Shaping an antibody Fv against a TPRKB-like protein

Our target is the EKC/KEOPS complex subunit TPRKB-like from Ditrysia, or possibly one domain of it: MVSTTQPKYQIIELDPDTNTKLKLYLFKNVQNVEMIRDNIIHGVWKCTGIKPGLIIDPFQVAVAANKAVLDEKRDAMVTRSVYTEILYNLSATKNISQSLLKFGIHKDMHILFCFLVTEDQDTSSEIIPKIEGEMCSMKDLSKFTSFEETKHVYKLNHLKGNERLLDLIVSKMATKAFVTH

Our starting binder is an antibody Fv, with heavy and light variable domains: VH: QVQLQESGPGLVKPSETLSLTCTVSGGSMSNYRLSWIRQPPGKGLEWIGYILLGEFKYYNPSLKSRVTISVDTAKNQFSLNLNSVTAADTAVYYCAREPDVLLVRRDDPDNSTVWGQGTPVTVSS VL: DIVMTQSPLSLPVTPGEPASMSCRSSQSLVRSDGKTMLDWYLQKPGQSPQLLIYLASNRASGVSDRFSGSGSGTNFTLKISRVEAEDVGVYYCMQSPGPTITFGPGTKVDIK

Structure prediction before any mutation:
């Protein structure tokens, strides 16, 4: 076995004009999910908790987060906060409540945490130590993905394999504004 | 214009379950905090609980063991069940639809807080 | 558990004069986004409560500019610049920065 020194979390640069980085943590077997969810829902914690089963690649989250940050700057958000906006942007539909319930955590034992990091602010150092669960490498994300459920959620059930699945998902996310529902 | 109307029995026997329904007309329940509040005779307001997104339920700790709030999206209704009532549960019961500070801005014209008229409930033998 | 208190509990007023009442919380009502989660309600006789002030200082739609709210943290004030007879009722403050909601005991406003 070859040991690596790479961090378990992942950082993704968003659009340079945002001056924001996306920081992702993956946890399994979380024991305090209701406390975590309640702090996020009530705005005590400035982060997003995502069901990892619906995420096939970190780029999916990066697209959603980038749009949320840009729309926050433009006062064009649909939801109240940039963190709920990320969940809304992951969805292919314009139903806010269904989007948040589908992608946001409820009683889930596995959580993908999403933080927006700027030069002066990174709340992950205060929040991550409070998670009662096992931190996983972000390289393990695909082990948590339900490709069947993800295809269902994005109405891609007809695909026989997973080639270009990410591109199709991102396309559905990007074209949501033209969907009637 | 959004209107809320409470309905249910005005008289409930001790130890039984109080069941009330709030019907929302002229508007949506989606993206709102759906609340139950009560007011005993001659006393102040007491929050019972609310539900967010039709799923996340939060209750007054003093009532939590006895209360359930649920949603029926097909009927545009939400409901209150309060188990094992006593004379202390005699009150006017209100339902309310409030802006959800998570989802929707209060400055949206469709986001105003709306209360029902209230329905009196007496717990008596 | 956030405890809410109001003072005075009974406030006799004279039409045309200013009136003031206070609300105090046992903990700060400032949420992590900087918003102060304190609302004021008026319950007129025989009516359901109606929202007057939200987020400590913002008037709800249709509320007269005679009403103003102020304060931050744990101490809050509701003022009526000129009392009218229609202002009679019970004024409640309400907190909501966490998952639970608490009303104050109310200030009953009556004409002298």
């Amino acid at each position: 076995m070859v040991s690596t020194t790479q961090p378990k979390y992942q950082i993704i640069e968003l659009d340079p004009d945002t001056n924001t980085k996306l920081k992702l943590y993956l946890f399994k077997n979380v024991q305090n999910v209701e406390m975590i969810r309640d702090n996020i829902i009530h705005g005590v914690w400035k982060c997003t908790g995502i069901k990892p089963g619906l995420i096939i690649d970190p780029f999916q989250v990066a697209v959603a987060a980038n749009k949320a940050v840009l729309d926050e700057k433009r006062d064009a958000m649909v939801t109240r906060s940039v963190y709920t906006e990320i969940l809304y942007n992951l969805s292919a539909t314009k139903n806010i409540s269904q989007s948040l319930l589908k992608f946001g955590i409820h009683k889930d034992m596995h959580i993908l945490f999403c933080f927006l990091v700027t030069e002066d602010q990174d709340t992950s150092s205060e929040i991550i130590p409070k998670i009662e669960g096992e931190m996983c490498s972000m390289k393990d994300l695909s082990k948590f993905t339900s490709f069947e459920e993800t295809k269902h959620v994005y109405k891609l059930n007809h695909l026989k394999g997973n080639e270009r699945l990410l591109d199709l998902i991102v396309s559905k996310m990007a074209t949501k504004a033209f969907v009637t529902h | 214009q959004v209107q809320l109307q409470e309905s249910g029995p005005g008289l409930v026997k001790p130890s039984e379950t109080l069941s009330l329904t709030c019907t929302v007309s002229g508007g949506s329940m989606s993206n709102y905090r759906l609340s139950w509040i009560r007011q005993p005779p001659g006393k102040g307001l007491e929050w019972i609980g609310y539900i967010l997104l039709g799923e996340f339920k939060y209750y007054n700790p003093s009532l939590k063991s006895r209360v359930t709030i649920s949603v029926d999206t097909a009927k545009n209704q939400f409901s209150l069940n309060l188990n094992s009532v006593t004379a202390a549960d005699t009150a006017v019961y209100y339902c309310a639809r409030e802006p959800d500070v998570l989802l929707v801005r209060r400055d949206d014209p469709d986001n105003s807080t709306v209360w029902g008229q209230g329905t009196p409930v007496t717990v008596s033998s | 558990d956030i405890v809410m208190t109001q003072s005075p509990l009974s406030l006799p007023v004279t039409p045309g004069e200013p009136a003031s009442m206070s609300c105090r919380s046992s903990q700060s009502l400032v949420r992590s986004d900087g918003k102060t989660m304190l609302d004021w309600y008026l319950q007129k006789p025989g009516q359901s409560p109606q929202l007057l002030i939200y987020l400590a200082s913002n008037r709800a739609s249709g509320v007269s500019d005679r009403f103003s709210g102020s304060g931050s943290g744990t101490n809050f004030t509701l003022k009526i610049s000129r009392v009218e007879a229609e202002d009679v009722g019970v004024y409640y403050c309400m907190q909501s920065p966490g998952p639970t909601i608490t009303f104050g005991p109310g200030t009953k406003v009556d004409i002298k």

Every structure and every verdict on binding here comes from computation, not measurement. Numbering runs sequentially along each chain. I label binder residues heavy or light, and residues without that label belong to the target.

The site includes a helix carrying R37, D38, I41 and H42, the loop from G43 to K46, another loop around R80, and a helical stretch from I96 to L101, with H106 nearby. At the start, heavy CDR-H2 meets the two helical stretches, heavy CDR-H3 reaches I41 and R80, and light S32 lies along the G43 loop. Each design modifies the best sequence so far, which I call the parent sequence.

We begin with heavy V104L/light R31N, and the predicted interface is plausibly more stable. Light R31, in CDR-L1, only grazes H42, G43 and R80, whereas the shorter asparagine hydrogen bonds to the H42 backbone. Heavy 104, in CDR-H3, stays marginal to R80. A neutral amide may suit this spot near R80 better than a positive charge, though I cannot separate the two substitutions. Both go into the parent sequence.

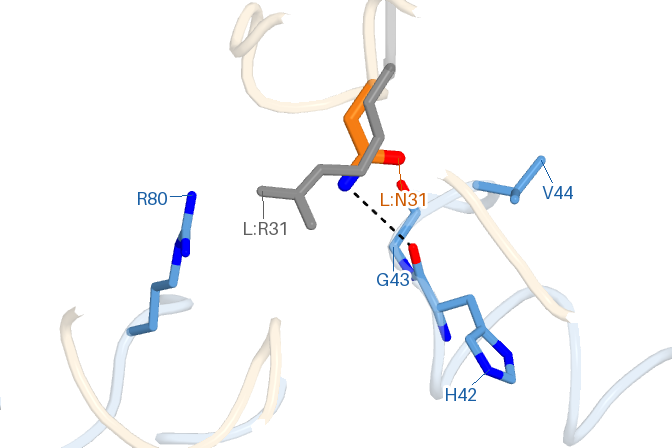
Light R31N beside target H42, G43, V44 and R80, with the old side chain gray, the new one orange and the target blue. Here and below, any dashes link polar atoms that lie close in one sampled model; the text goes by what most predictions agree on, which may be fewer bonds.

With heavy G54L/D100Q, predicted affinity improves over the parent sequence. Heavy 54, in CDR-H2, has no lasting contact before or after, but nearby heavy L52 now leans on I41. In CDR-H3, glutamine replaces an aspartate with no steady partner and hydrogen bonds to the I41 backbone, something its amide can do as a donor. Either substitution could be responsible, and we carry both forward.

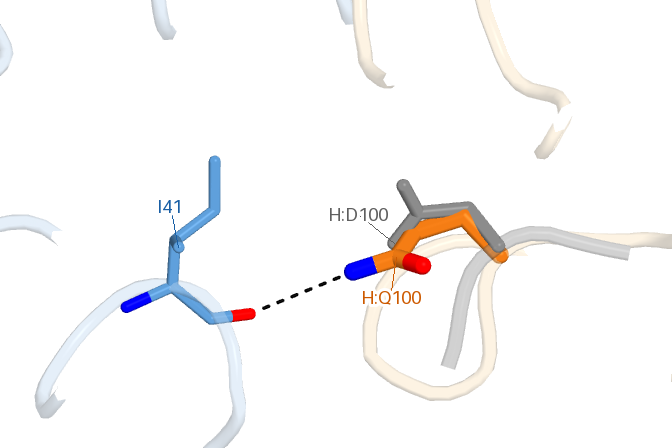
Heavy D100Q with target I41.

Adding heavy R105K/light P97A should make binding weaker. Heavy R105, in CDR-H3, lies against R80 despite their like charges, and lysine instead forms a salt bridge with D75. That sounds attractive, but heavy L52 loses I41 and H42, while the alanine in CDR-L3 merely brushes H42. The lost packing may outweigh the charge pair, and the parent sequence stays.

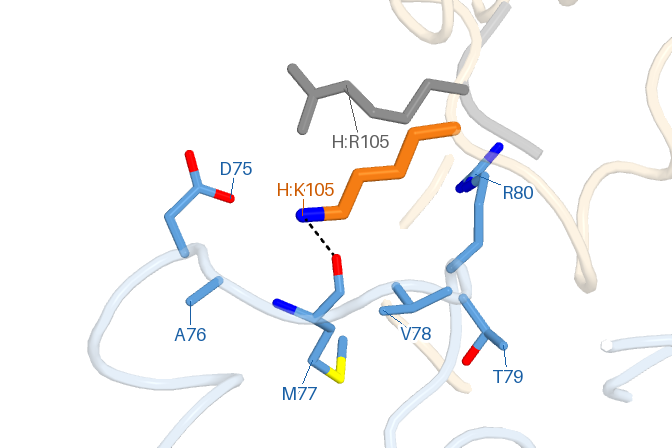
Heavy R105K with the target stretch from D75 to R80.

With heavy Y58I/L103F in place, predicted binding is far weaker, and the model cannot place the binder reliably. In the parent sequence, heavy Y58 hydrogen bonds to D38 and rests against D38 and H42, while heavy L103 sits against I96 and L100. Isoleucine lacks the ring and hydroxyl, and phenylalanine may crowd the leucine's patch, but those are inferences.

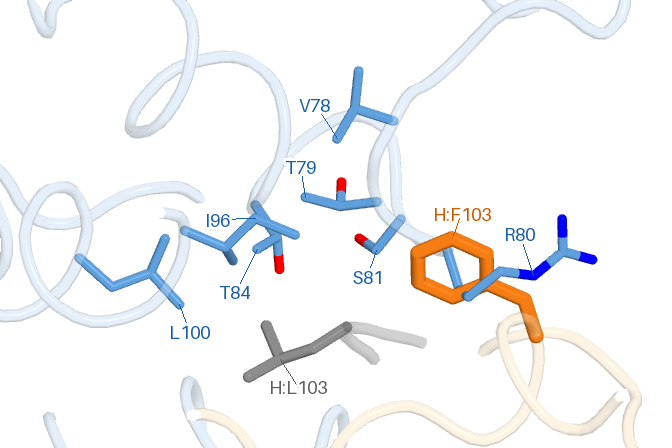
Heavy L103F, laid onto the parent sequence's pose, near target R80, T84, I96 and L100.

Heavy L102W/light P97Y is worth a look, because it leaves predicted binding about where it was. Tryptophan keeps the backbone hydrogen bond from heavy 102 to R80 but gives up the leucine's contacts with I41 and G43. Light Y97 reaches V44, which proline does not. Gain and loss may cancel, and we keep the parent sequence.

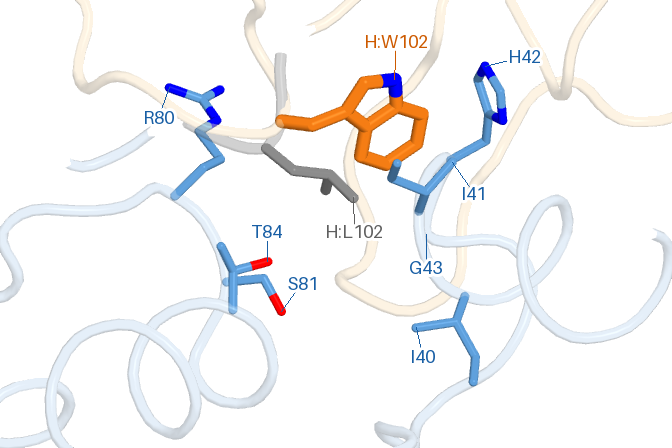
Heavy L102W among target I41, H42, G43, R80 and S81.

The binder bearing heavy L52Y/light P97L is predicted to stick far worse than the parent sequence. Heavy L52 touches both I41 and H42, but tyrosine keeps only I41, and heavy L103 loses I96. Light L97 hardly reaches H42. The larger ring may fit poorly against the helix, although the light substitution could contribute.

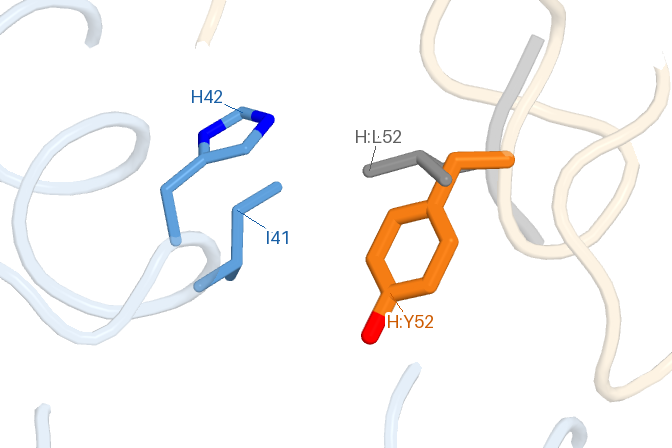
Heavy L52Y with target I41 and H42.

After heavy E55D/R105K, the modelled interface is plausibly much less stable. Heavy E55 lies against L101 and H106 and hydrogen bonds to H106. Aspartate, one methylene shorter, scarcely reaches either, so length may matter as well as charge. The lysine this time stays against R80 and hydrogen bonds to the M77 backbone. It has now appeared in two weaker designs, so it may share the blame.

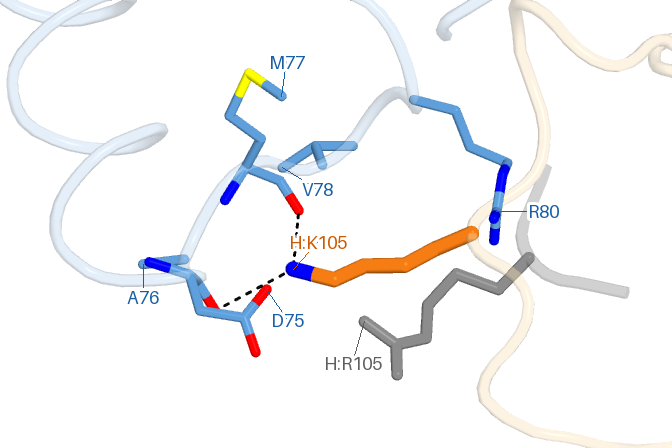
Heavy R105K with target D75, M77, V78 and R80.

For heavy L104T/R105Q, predicted affinity is diminished. Threonine gains a hydrogen bond to R80, glutamine leaves R80 for I96, and heavy R106 forms a salt bridge with D75. Meanwhile heavy L102 loses G43 and its backbone bond to R80, and heavy L103 loses I96. I read this as CDR-H3 rearranging, with new polar contacts failing to repay the old ones.

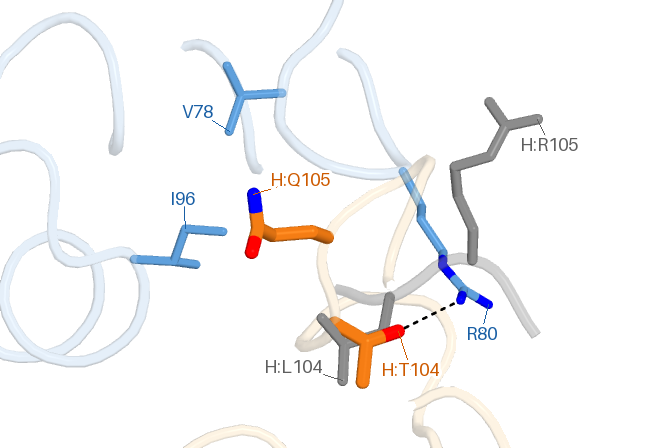
Heavy L104T/R105Q near target V78, R80 and I96, with the old binder laid onto the new pose.

Adding heavy F56S/L102Q should weaken binding greatly, and no dependable binding geometry emerges. In the parent sequence, heavy F56 spans R37, I41, L101 and H106, and heavy L102 covers I41 and G43. Both become polar, and serine is also much smaller, so the likely cost is hydrophobic contact around I41.

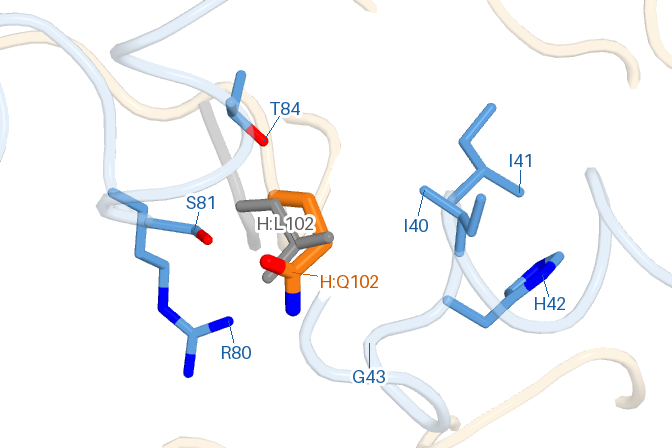
Heavy L102Q with target I41, G43, R80 and their neighbors.

With heavy S30T/E55P in place, computed binding is far weaker than for the parent sequence. Heavy 30, in CDR-H1, only skims S97 either way. Proline at heavy 55 keeps L101 but loses H106, while heavy L52 loses H42 and heavy L53 loses L100. Proline restricts the backbone, so it may be distorting CDR-H2.

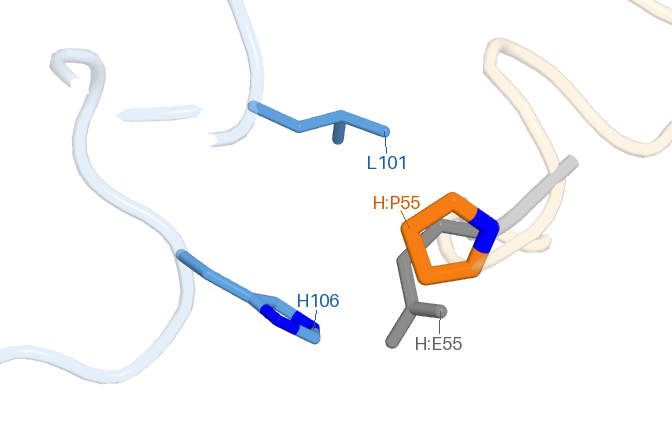
Heavy E55P with target L101 and H106.

Heavy Y50W/F56Y deserves a look, because it sharply impairs predicted binding. Tryptophan loses the hydrogen bond that heavy Y50 makes to H42. Tyrosine at heavy 56 gains one to the I105 backbone but gives up L101, and heavy L52 and L53 lose packing too. Even these aromatic swaps seem to upset a close fit, though we cannot say which does more.

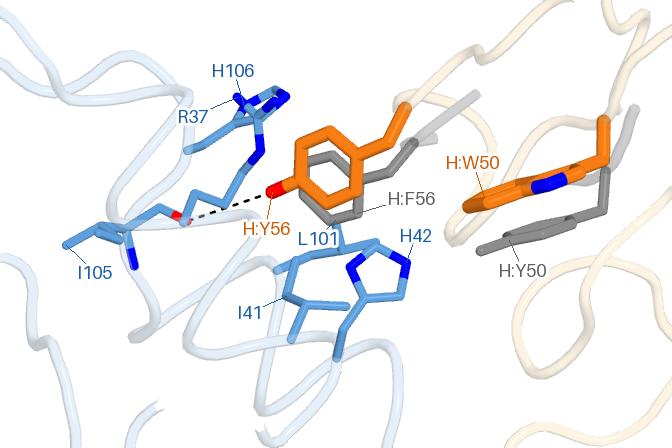
Heavy Y50W/F56Y with target R37, I41, H42, L101, I105 and H106.

The binder bearing heavy L104Y/light P99Y is expected to stick far worse. Locally, both tyrosines gain: heavy Y104 meets I96 and hydrogen bonds to S97, and light Y99, in CDR-L3, settles against H42, which proline only grazes. But heavy L52 loses I41 and H42, and heavy L102 loses G43. The added bulk may displace existing contacts.

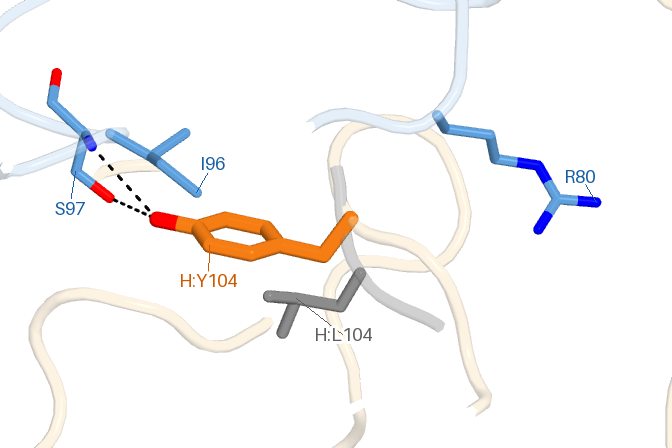
Heavy L104Y with target R80, I96 and S97.

After light K35Y/P97F, the predicted interface is plausibly more stable. Neither old residue has a steady contact. Now light Y35, in CDR-L1, hydrogen bonds to the R80 backbone, and light F97 rests on V44. Light S32 adds hydrogen bonds to the G43 and W45 backbones, although heavy L52 loses I41 and heavy L102 trades G43 for S81. A firmer light-chain hold on these loops probably explains the gain, and this pair joins the parent sequence.

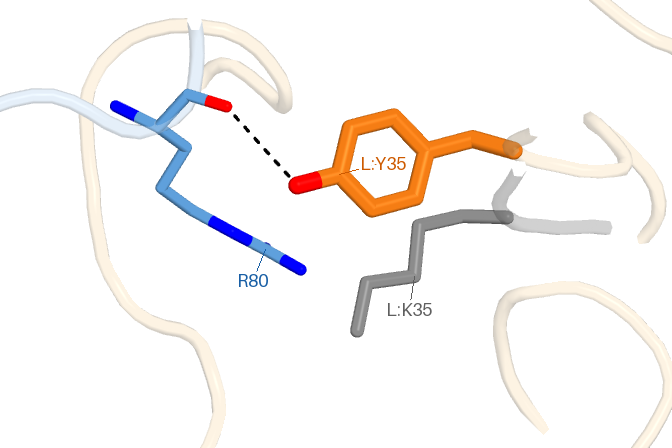
Light K35Y with target R80.

With light F97W/P99W, predicted affinity is retained from the new parent sequence. Light W97 still covers V44, and light W99 adds contact with H42, but heavy L52, L53 and E55 lose H42, L100 and L101, respectively. The larger rings seem to redistribute contact without a net gain, so we leave them behind.

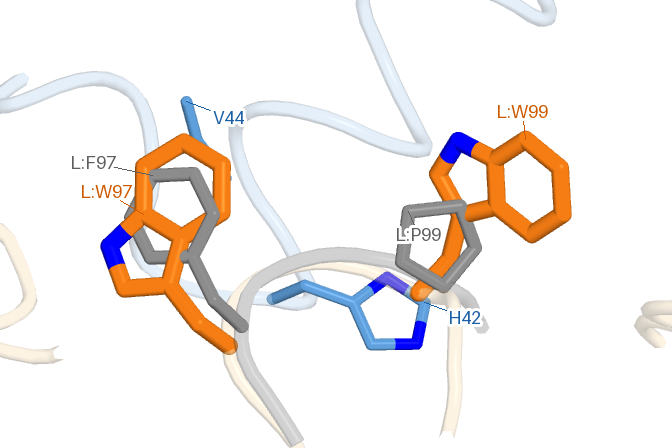
Light F97W/P99W with target H42 and V44.

Adding heavy E55P/R106F should make binding much weaker. Proline touches both L101 and H106 here, and phenylalanine, replacing an arginine with no steady contact, reaches R80. Heavy L52 loses H42, and light S32 loses its bond to W45. These contacts hardly explain so large a drop, but proline at heavy 55 again accompanies one.

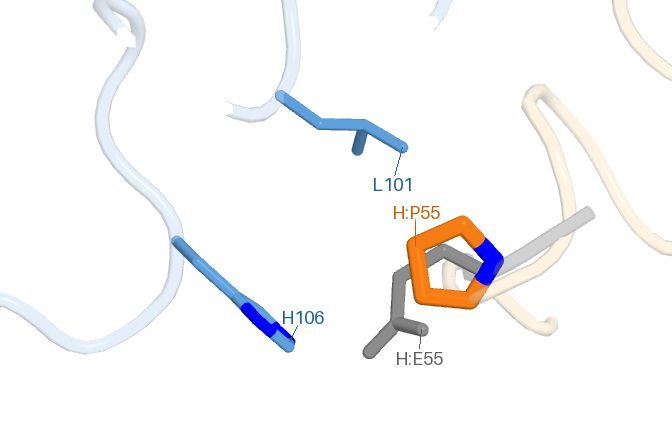
Heavy E55P with target L101 and H106.

With heavy Y58L/light S32T in place, predicted binding is far weaker, and the docking becomes uncertain. Leucine cannot supply the hydrogen bond from heavy Y58 to D38. Light S32 bonds to the backbone of G43 and W45 and also engages K46, so threonine's extra methyl may be hard to accommodate. Both replacements of heavy Y58 coincide with an unreliable pose, though neither comes alone.

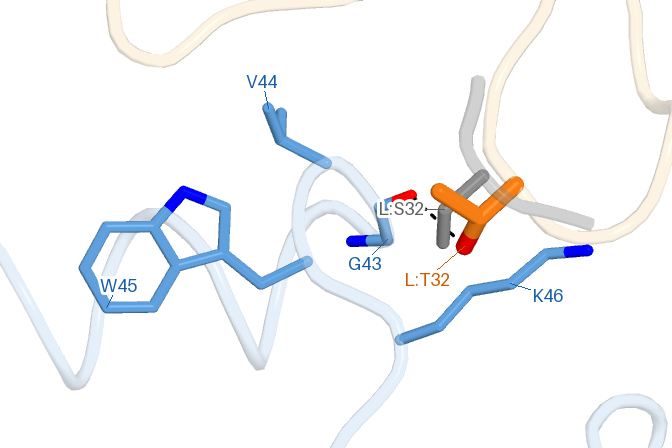
Light S32T with target G43, V44, W45 and K46.

Heavy S30N/light G98Q is instructive, because it greatly impairs predicted binding. Heavy 30 remains marginal to S97, and light 98 goes from brushing H42 and V44 to no steady contact. Elsewhere heavy L52 loses H42, heavy L103 loses I96, and light S32 loses W45. Perhaps CDR-L3 needs glycine's flexibility, but the direct contacts say little.

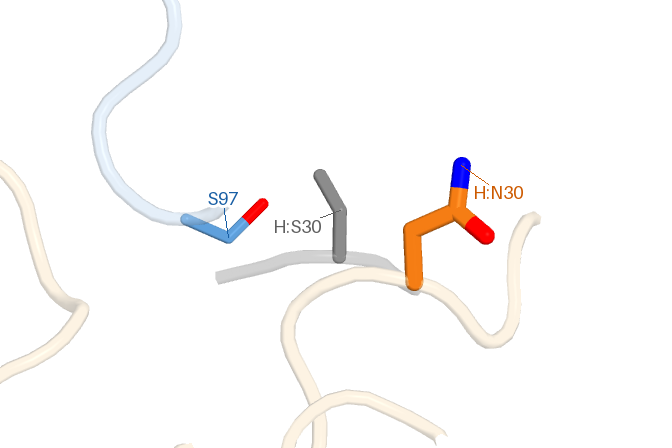
Heavy S30N with target S97.

The best design overall therefore carries heavy G54L/D100Q/V104L and light R31N/K35Y/P97F. It is predicted to bind far better than the starting Fv, with a confidently modelled interface.

Its sequence is: VH: QVQLQESGPGLVKPSETLSLTCTVSGGSMSNYRLSWIRQPPGKGLEWIGYILLLEFKYYNPSLKSRVTISVDTAKNQFSLNLNSVTAADTAVYYCAREPQVLLLRRDDPDNSTVWGQGTPVTVSS VL: DIVMTQSPLSLPVTPGEPASMSCRSSQSLVNSDGYTMLDWYLQKPGQSPQLLIYLASNRASGVSDRFSGSGSGTNFTLKISRVEAEDVGVYYCMQSFGPTITFGPGTKVDIK

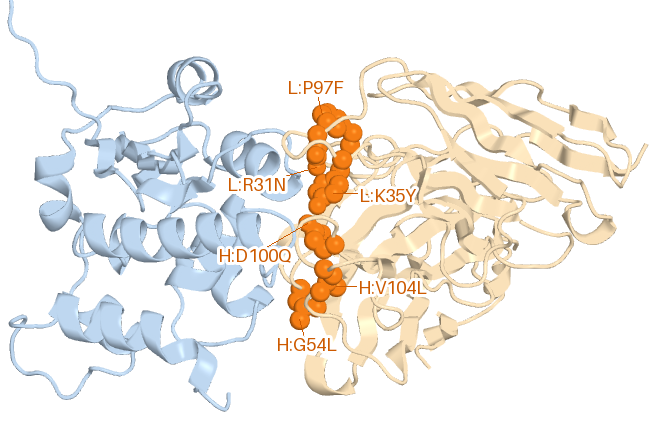
The whole final complex, with the target pale blue, the binder pale orange and side chains that differ from the start as orange spheres.

So what does this target want? Remembering that every substitution comes paired with another, the predictions favor keeping the CDR-H2 surface: tyrosines at heavy 50 and 58 to hydrogen bond with H42 and D38, phenylalanine at heavy 56 between I41 and L101, leucines at heavy 52 and 53, and the reach of glutamate at heavy 55. In CDR-H3, they favor a hydrophobic heavy 102 with its backbone bonded to R80, leucine at heavy 103 against I96 and L100, and arginine at heavy 105, despite its like-charged neighbor R80.

On the light chain, they favor a small serine at 32 along the G43 loop, aspartate at 33 pairing with K46, tyrosine at 35 reaching the R80 backbone, and an aromatic ring at 97 over V44. Neutral amides at light 31 and heavy 100 also accompany predicted gains, though their backbone hydrogen bonds do not stand out in the final model.

The predictions argue against proline or a shorter acid at heavy 55, against replacing the CDR-H2 aromatics, and against bulk at heavy 52 or 104. They also warn against accepting a new salt bridge or hydrogen bond without checking what packing is lost to make it.